# Nanobody mutations at the surface of a Desulfocurvibacter africanus peptidase

The nanobody covers a surface built mostly from loops, where aromatic and aliphatic side chains lie among charged ones, with helices contributing further charges. The target is a peptidase from Desulfocurvibacter africanus, or possibly one domain of it. All structures and outcomes here are computed predictions, not laboratory measurements.

Target sequence: MDYIPKYFIIHELMSREDLAKLSQRVNWEQIAWQIFDPRILQVADLIRKRYGKMVCNTWHWGGVCHYRGWRSSECTVGTEYSQHRFGRAIDLIPVEVVVEEIRKDIKAGEDFHWITCIEQNVSWLHVDCRNYKGLLLV

Starting nanobody sequence: QVQLQESGGGLVQAGGSLRLSCAASGTISNIVYMGWYRQAPGKERELVAGIYINGLTEYADSVKSRFTISRDNAKNTVYLQMNSLKPEDTAVYYCAAQDRDAHRPDYWGQGTQVTVSS

This is the structural model for those sequences.
């Protein structure tokens, strides 16, 4: 089942270099969305709907953020087995609420059952849907 | 409609300072981000600095520690304090604003020229 986010375009979820390479292929946009686990795409929309504006990649309009969504095997950002490389992770900067408010709700919340990992003590919201029973705090 | 008016550009010697201003007017209640971008001839427009409604700021690596963005909510105005200016900072500087429903900044000023001479 295809899930296409309501609140994010593909340029916010892939780097400039990864999209440039992929855009050479027929049906590249469909292929781009197929890289992602649909659970993380639904999680991203839920977070946006509940908490307001979220900033992911910004390179498309000249910003400095490139690697907050999917990371190809050629990407030098992050660890070798980062969940970003498997299309199961996203980094978001909330601009209408404090990031810790969202983390507290995820830790307590019944609405976030697909989220199995969040990062603590960073200025952005990292969430992923890794193969883990429960909620991993890193 | 949102209108953005830049001011404060000009000619300055290397090592000098300028302060840019961008006043926002119109239907501004849904604006969640304002920022400064610049474009030199033959180059792509690039982020310089931005500020979100929650006060979070972002800066291009090339201007960190030299430039500071700030906001005066009473005046609906953002400022860019530009210190230790270099010839490579020469560009047209554009104010940009982003509606909460937009994926990218969707309001732009007409730009103000900054020229840094050696």
């Amino acid at each position: 089942m295809d899930y296409i986010p309501k609140y994010f375009i593909i340029h916010e979820l892939m780097s400039r270099e990864d999209l440039a390479k992929l855009s050479q292929r027929v049906n590249w946009e469909q292929i781009a969305w197929q890289i992602f686990d649909p659970r993380i795409l639904q999680v991203a929309d839920l977070i946006r709907k509940r908490y307001g504006k979220m900033v992911c990649n910004t390179w498309h309009w000249g910003g400095v953020c490139h690697y907050r969504g999917w990371r190809s095997s050629e990407c030098t950002v992050g660890t070798e087995y980062s969940q970003h490389r498997f299309g199961r992770a996203i980094d978001l900067i909330p601009v209408e609420v404090v990031v810790e408010e969202i983390r507290k709700d995820i830790k307590a919340g019944e609405d976030f059952h697909w989220i199995t990992c969040i990062e603590q003590n960073v200025s952005w919201l990292h969430v992923d849907c890794r193969n883990y029973k429960g909620l991993l705090l890193v | 409609q949102v209108q953005l008016q830049e001011s404060g550009g000009g000619l300055v010697q290397a090592g000098g300072s300028l302060r840019l201003s961008c006043a926002a007017s119109g239907t501004i209640s849904n604006i969640v981000y304002m920022g400064w971008y610049r474009q030199a001839p033959g180059k792509e427009r690039e982020l310089v600095a931005g500020i979100y409604i929650n006060g979070l700021t972002e800066y291009a690596d090339s201007v960190k520690s030299r430039f500071t963005i700030s906001r005066d909510n009473a005046k609906n105005t953002v400022y860019l304090q530009m210190n230790s200016l270099k010839p490579e900072d020469t560009a047209v500087y554009y104010c940009a604003a982003q509606d909460r429903d937009a994926h990218r900044p969707d309001y732009w000023g007409q730009g103000t020229q900054v020229t840094v001479s050696s």

Residues are numbered sequentially along each chain, without an antibody numbering scheme. In the starting model, the binder's CDR3 loop meets target Phe8, Ile9, Glu12, Arg48, Lys53, Trp61 and Glu96, while CDR2 covers target Val55 and the stretch from Ile93 to Glu96. Every mutation is in the binder, and each candidate is made from, and compared with, the best design so far.

## 1. Arg100 to Tyr and His103 to Tyr

Mutating Arg100 to Tyr and His103 to Tyr, both in CDR3, makes predicted binding much weaker. Arg100 originally forms a salt bridge with target Glu96 and hydrogen-bonds through its backbone to target Arg48. His103 rests on target Phe8 and Ile9 and hydrogen-bonds to Glu12. The candidate cannot be placed reliably on the target, and this comparison does not separate the mutations. The starting design is kept.

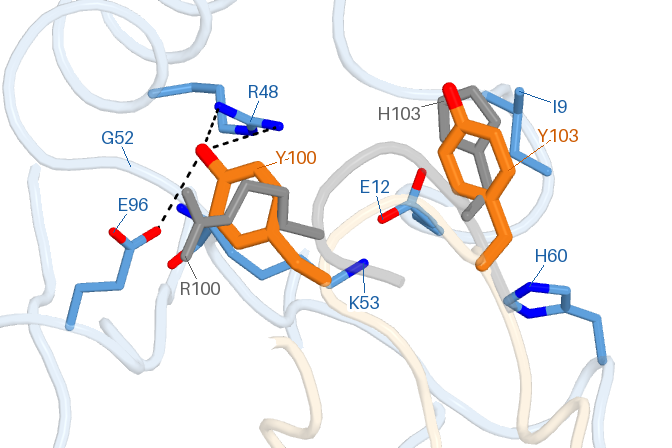
Binder Arg100 to Tyr and His103 to Tyr near target Ile9, Glu12, Arg48 and Glu96, with old side chains in gray, new ones in orange and target residues in blue. Throughout, dashed lines are the polar contacts of just the one model drawn; the description keeps to bonds found in a majority of the models.

## 2. Asn30 to Gly and Arg104 to Tyr

With Asn30 to Gly in CDR1 and Arg104 to Tyr in CDR3, the modelled interface improves. Position 30 has no lasting contact with the target in either form. Position 104 lies against target Trp61 before and after, and an aromatic ring may suit that indole better than a flexible, charged chain, although neither mutation is isolated. Both are carried forward in the new best design so far.

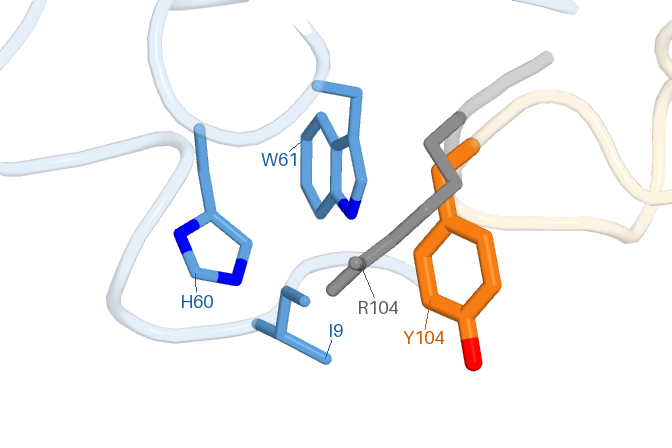
Binder Arg104 to Tyr beside target Ile9, His60 and Trp61.

## 3. Pro105 to Val

Predicted affinity is lower after mutating Pro105 to Val in CDR3. The proline sits against target Trp61, whereas valine makes no consistent target contact. New hydrogen bonds, from binder Gln98 to target Lys53 and from binder His103 to the backbone of target Tyr7, apparently do not compensate. Proline rings often stack well on tryptophan, which may explain the preference. Pro105 stays.

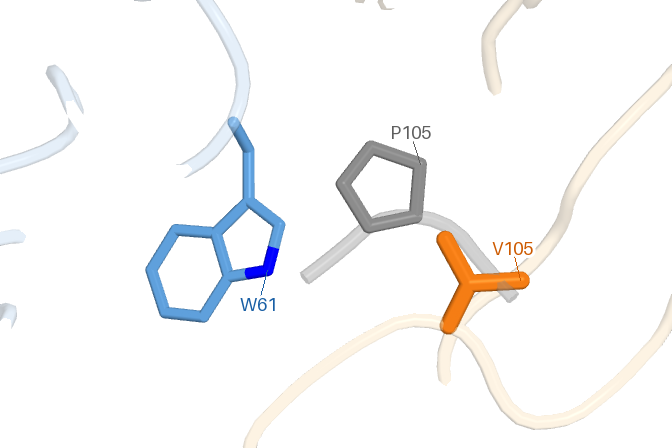
Binder Pro105 to Val next to target Trp61.

## 4. Val32 to Met and Pro105 to Val

Combining Val32 to Met in CDR1 with Pro105 to Val leaves predicted binding about the same. Like valine, Met32 lies against target Lys53 and Glu96. Val105 only grazes target Trp61, and binder Tyr104 loses its packing there, while binder Arg100 gains packing against target Glu96. Since Val105 alone is unfavorable, the longer methionine may offset its cost. Neither mutation is kept.

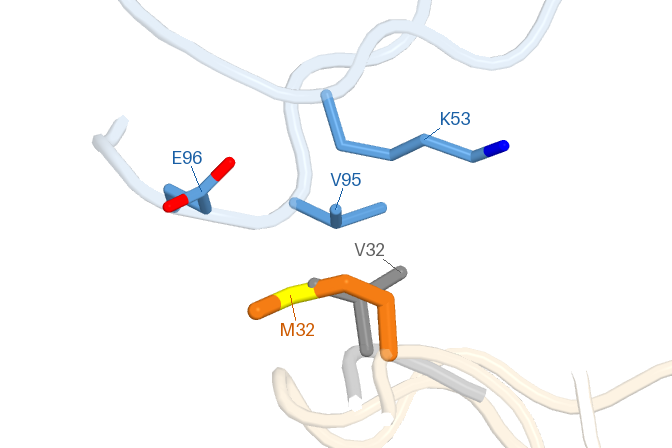
Binder Val32 to Met among target Lys53, Val95 and Glu96.

## 5. Tyr52 to Phe

The modelled interface deteriorates on mutating Tyr52 to Phe in CDR2. Either ring rests on target Val55 and Val95, so the contacts do not explain the difference. The hydroxyl is the only group removed, which suggests that it contributes in some way. Tyr52 is retained.

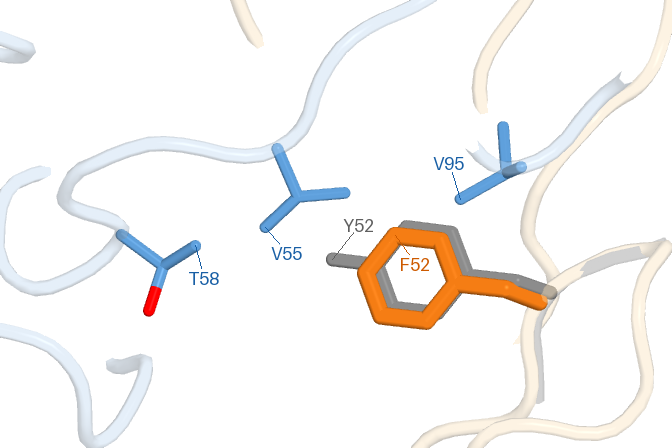
Binder Tyr52 to Phe near target Val55, Thr58 and Val95.

## 6. Tyr52 to Gly and Tyr104 to Arg

Tyr52 to Gly, paired with the reversion of Tyr104 to Arg, gives weaker predicted binding. Glycine leaves target Val55 and merely brushes Val95, while Arg104 still lies on target Trp61. Elsewhere, binder Val32 gains packing on target Val95, binder Ile53 forms a backbone hydrogen bond with that valine, and framework Glu44 forms a salt bridge with target Arg16. These gains evidently fall short of replacing the aromatic rings, but either mutation could be responsible. Both are dropped.

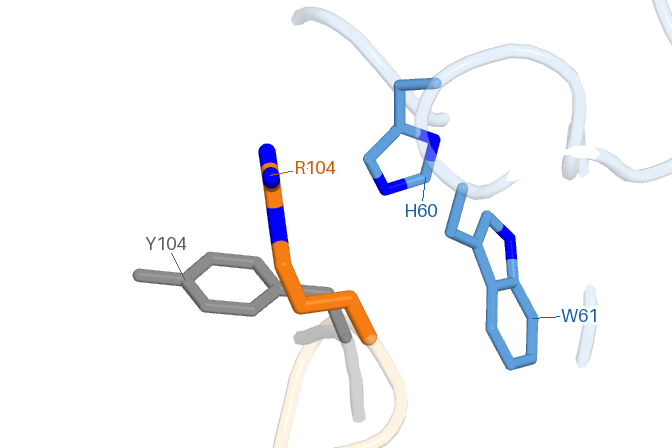
Binder Tyr104 to Arg beside target His60 and Trp61.

## 7. Asn54 to Phe

Mutating Asn54 to Phe in CDR2 lowers predicted affinity sharply. Asparagine hydrogen-bonds to the backbone of target Pro94 and nestles against Val95. Phenylalanine has no polar side-chain group to make that bond and lies instead on target Val97 and Val98. The new hydrophobic contact seems a poor exchange for a specific polar one, and Asn54 stays.

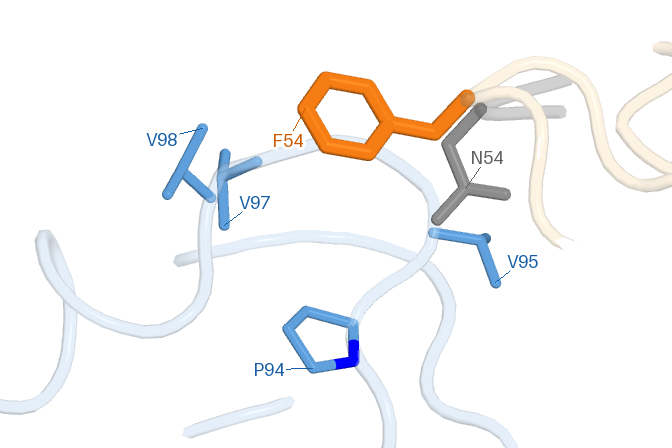
Binder Asn54 to Phe along target Pro94, Val95, Val97 and Val98.

## 8. Tyr52 to His

With Tyr52 to His, predicted binding is far weaker. Tyrosine spans target Val55 and Val95, but the histidine candidate has no dependable docked position, so its contacts are unknown. A smaller, more polar ring is plausibly a poor match for the valines. The mutation is discarded.

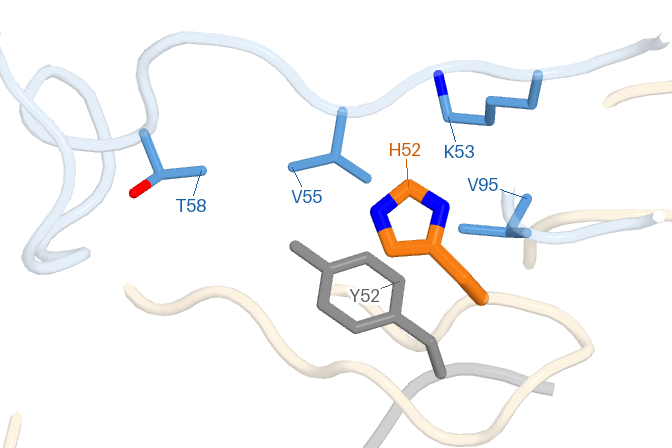
Binder Tyr52 to His near target Lys53, Val55, Thr58 and Val95.

## 9. Ile53 to Thr

Ile53 to Thr, in CDR2, leaves predicted affinity essentially unchanged. In the best design so far, isoleucine only skims target Val95 and Glu96. Threonine hydrogen-bonds to the backbone of target Val95, but this brings no evident benefit, perhaps because the bond merely replaces one to water. Ile53 remains.

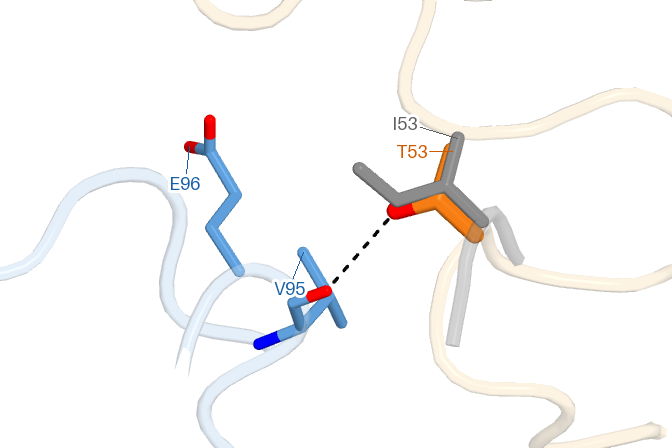
Binder Ile53 to Thr beside target Val95 and Glu96.

## 10. Tyr52 to Gly and Asn54 to Val

The modelled interface deteriorates greatly when Tyr52 to Gly is combined with Asn54 to Val. Gly52 again keeps only a faint contact with target Val95. Val54 gives up the hydrogen bond to target Pro94, pairs its backbone with that of Val95, and leans on Glu96 and Val97. Binder Val32 and Arg100 gain packing on target Val95 and Glu96, respectively. The result fits a need for the original CDR2 side chains, without showing which matters more. Neither mutation is adopted.

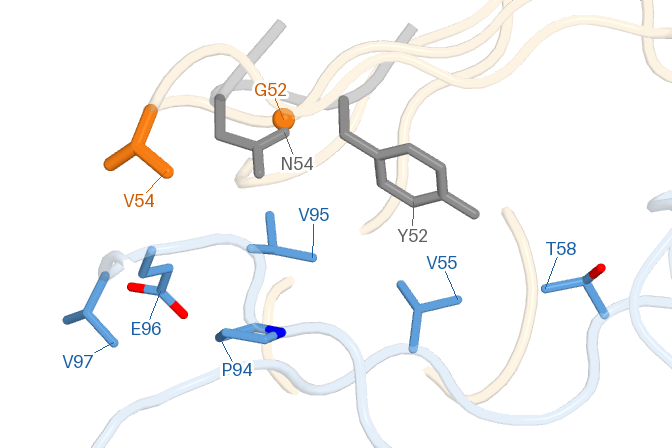
Binder Tyr52 to Gly and Asn54 to Val near target Val55 and the stretch from Pro94 to Val97.

## 11. His103 to Pro and Tyr104 to Glu

Mutating His103 to Pro and Tyr104 to Glu in CDR3 yields much lower predicted affinity. In the best design so far, His103 lies on target Tyr7, Phe8 and Ile9 and hydrogen-bonds to Glu12, while Tyr104 covers target Trp61. The candidate has no trustworthy binding position. Proline may distort the loop and glutamate may suit the indole poorly, but their effects cannot be separated. Both are set aside.

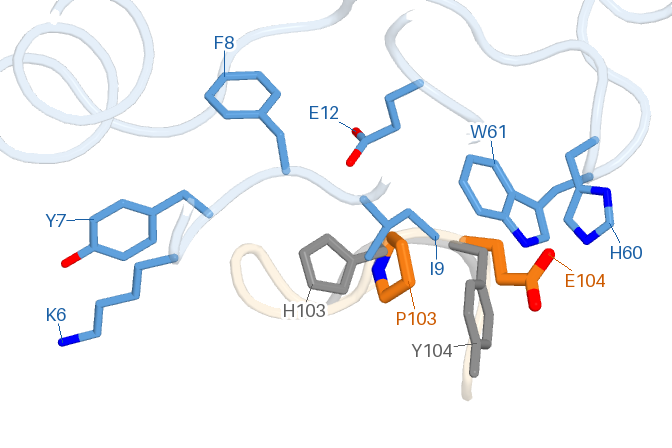
Binder His103 to Pro and Tyr104 to Glu, with the variant laid onto the earlier design's pose, near target Tyr7, Phe8, Ile9, Glu12 and Trp61.

## 12. Arg100 to Glu

Arg100 to Glu weakens predicted binding severely. The arginine pairs with target Glu96, and its backbone bonds to target Arg48; with glutamate, the placement of the nanobody becomes uncertain. Reversing the charge probably turns attraction to target Glu96 into repulsion. Arg100 is kept.

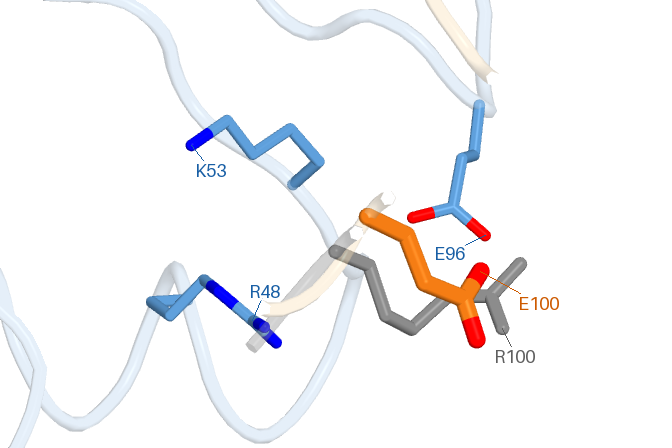
Binder Arg100 to Glu near target Arg48, Lys53 and Glu96.

## 13. His103 to Tyr

On its own, His103 to Tyr makes little difference to the modelled interface. Tyrosine preserves the packing on target Tyr7, Phe8 and Ile9, and trades the hydrogen bond to Glu12 for one to the backbone of target Lys6. Framework Leu47 also gains contact with target Val64. This tolerance points to the Arg100 mutation as the likelier cause of the loss in candidate 1, although the backgrounds differ. His103 stays.

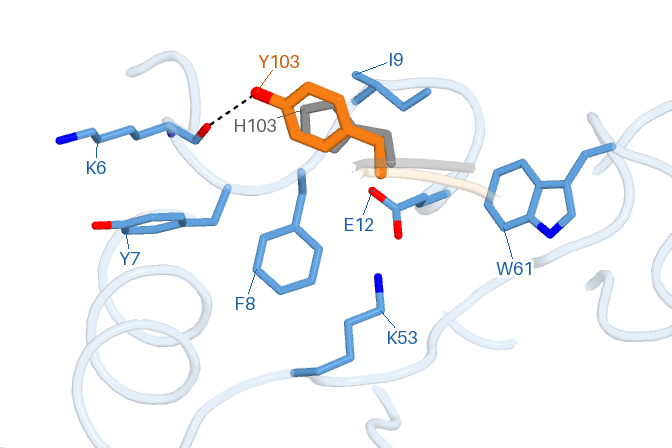
Binder His103 to Tyr beside target Lys6, Tyr7, Phe8, Ile9 and Glu12.

## 14. His103 to Arg

Predicted affinity is far lower with His103 to Arg. Histidine fits against target Tyr7, Phe8 and Ile9 while bonding to Glu12, but the arginine candidate does not dock convincingly. Although arginine could in principle pair with that glutamate, the comparison with histidine and tyrosine suggests that the site prefers an aromatic ring. The mutation is not kept.

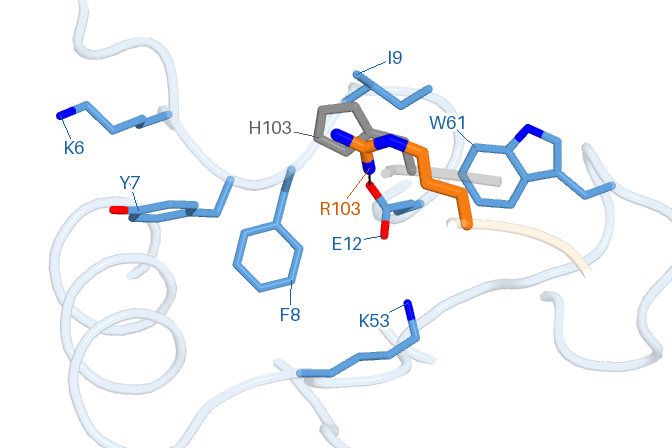
Binder His103 to Arg beside target Tyr7, Phe8, Ile9 and Glu12.

## 15. Gln98 to Met

Mutating Gln98 to Met in CDR3 makes predicted binding much stronger. Glutamine has only a glancing contact with target Lys53, whereas methionine settles against target Trp61. Its flexible, nonpolar, sulfur-containing side chain suits an indole ring, and this probably outweighs the loss of packing between binder Leu56 and target Ile93. The mutation is carried forward.

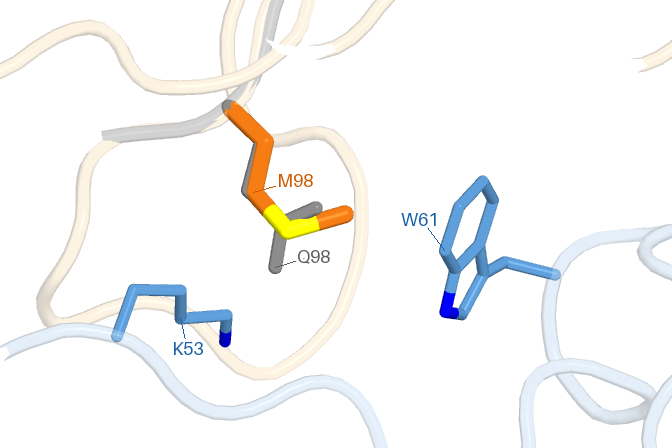
Binder Gln98 to Met near target Lys53 and Trp61.

## The final design

Candidate 15 is the best overall, carrying Asn30 to Gly, Gln98 to Met and Arg104 to Tyr. Its interface is modelled with confidence, and its predicted binding is much stronger than that of the starting nanobody.

Final nanobody sequence: QVQLQESGGGLVQAGGSLRLSCAASGTISGIVYMGWYRQAPGKERELVAGIYINGLTEYADSVKSRFTISRDNAKNTVYLQMNSLKPEDTAVYYCAAMDRDAHYPDYWGQGTQVTVSS

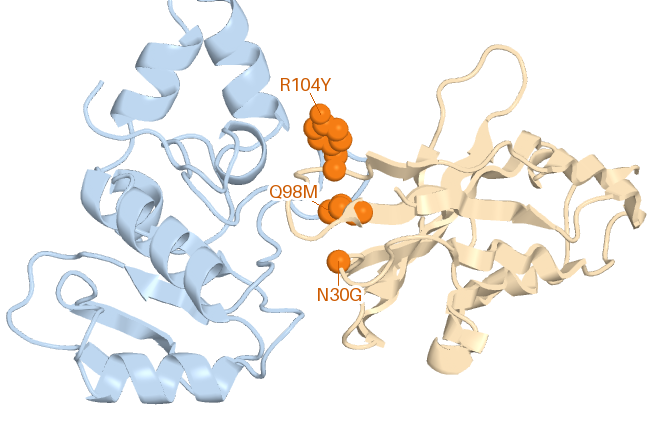
The whole final complex, with the target in pale blue, the binder in pale orange and the side chains that differ from the start as orange spheres.

## What this target wants from a binder

The predictions favor surrounding target Trp61 with nonpolar and aromatic side chains. Binder Tyr33, Met98, Tyr104 and Pro105 all lie against it, and framework Tyr37 hydrogen-bonds to its backbone. Met98 has the clearest support, whereas the benefit of Tyr104 is never separated from that of Gly30.

Elsewhere in CDR3, they favor a positive arginine at 100 facing target Glu96, and histidine or tyrosine at 103 against target Tyr7, Phe8 and Ile9. Binder Asp101 forms a salt bridge with target Arg48 but is never varied. In CDR2, the preference is for tyrosine at 52 over target Val55 and Val95, and asparagine at 54 to bond with the backbone of target Pro94. Position 53 accepts isoleucine or threonine.

The models argue against replacing Arg100, Tyr52 or Asn54, against arginine at 103 or the pairing of Pro103 with Glu104, and against valine at 105 on its own. An added hydrogen bond does not by itself raise predicted affinity, particularly where established packing is lost.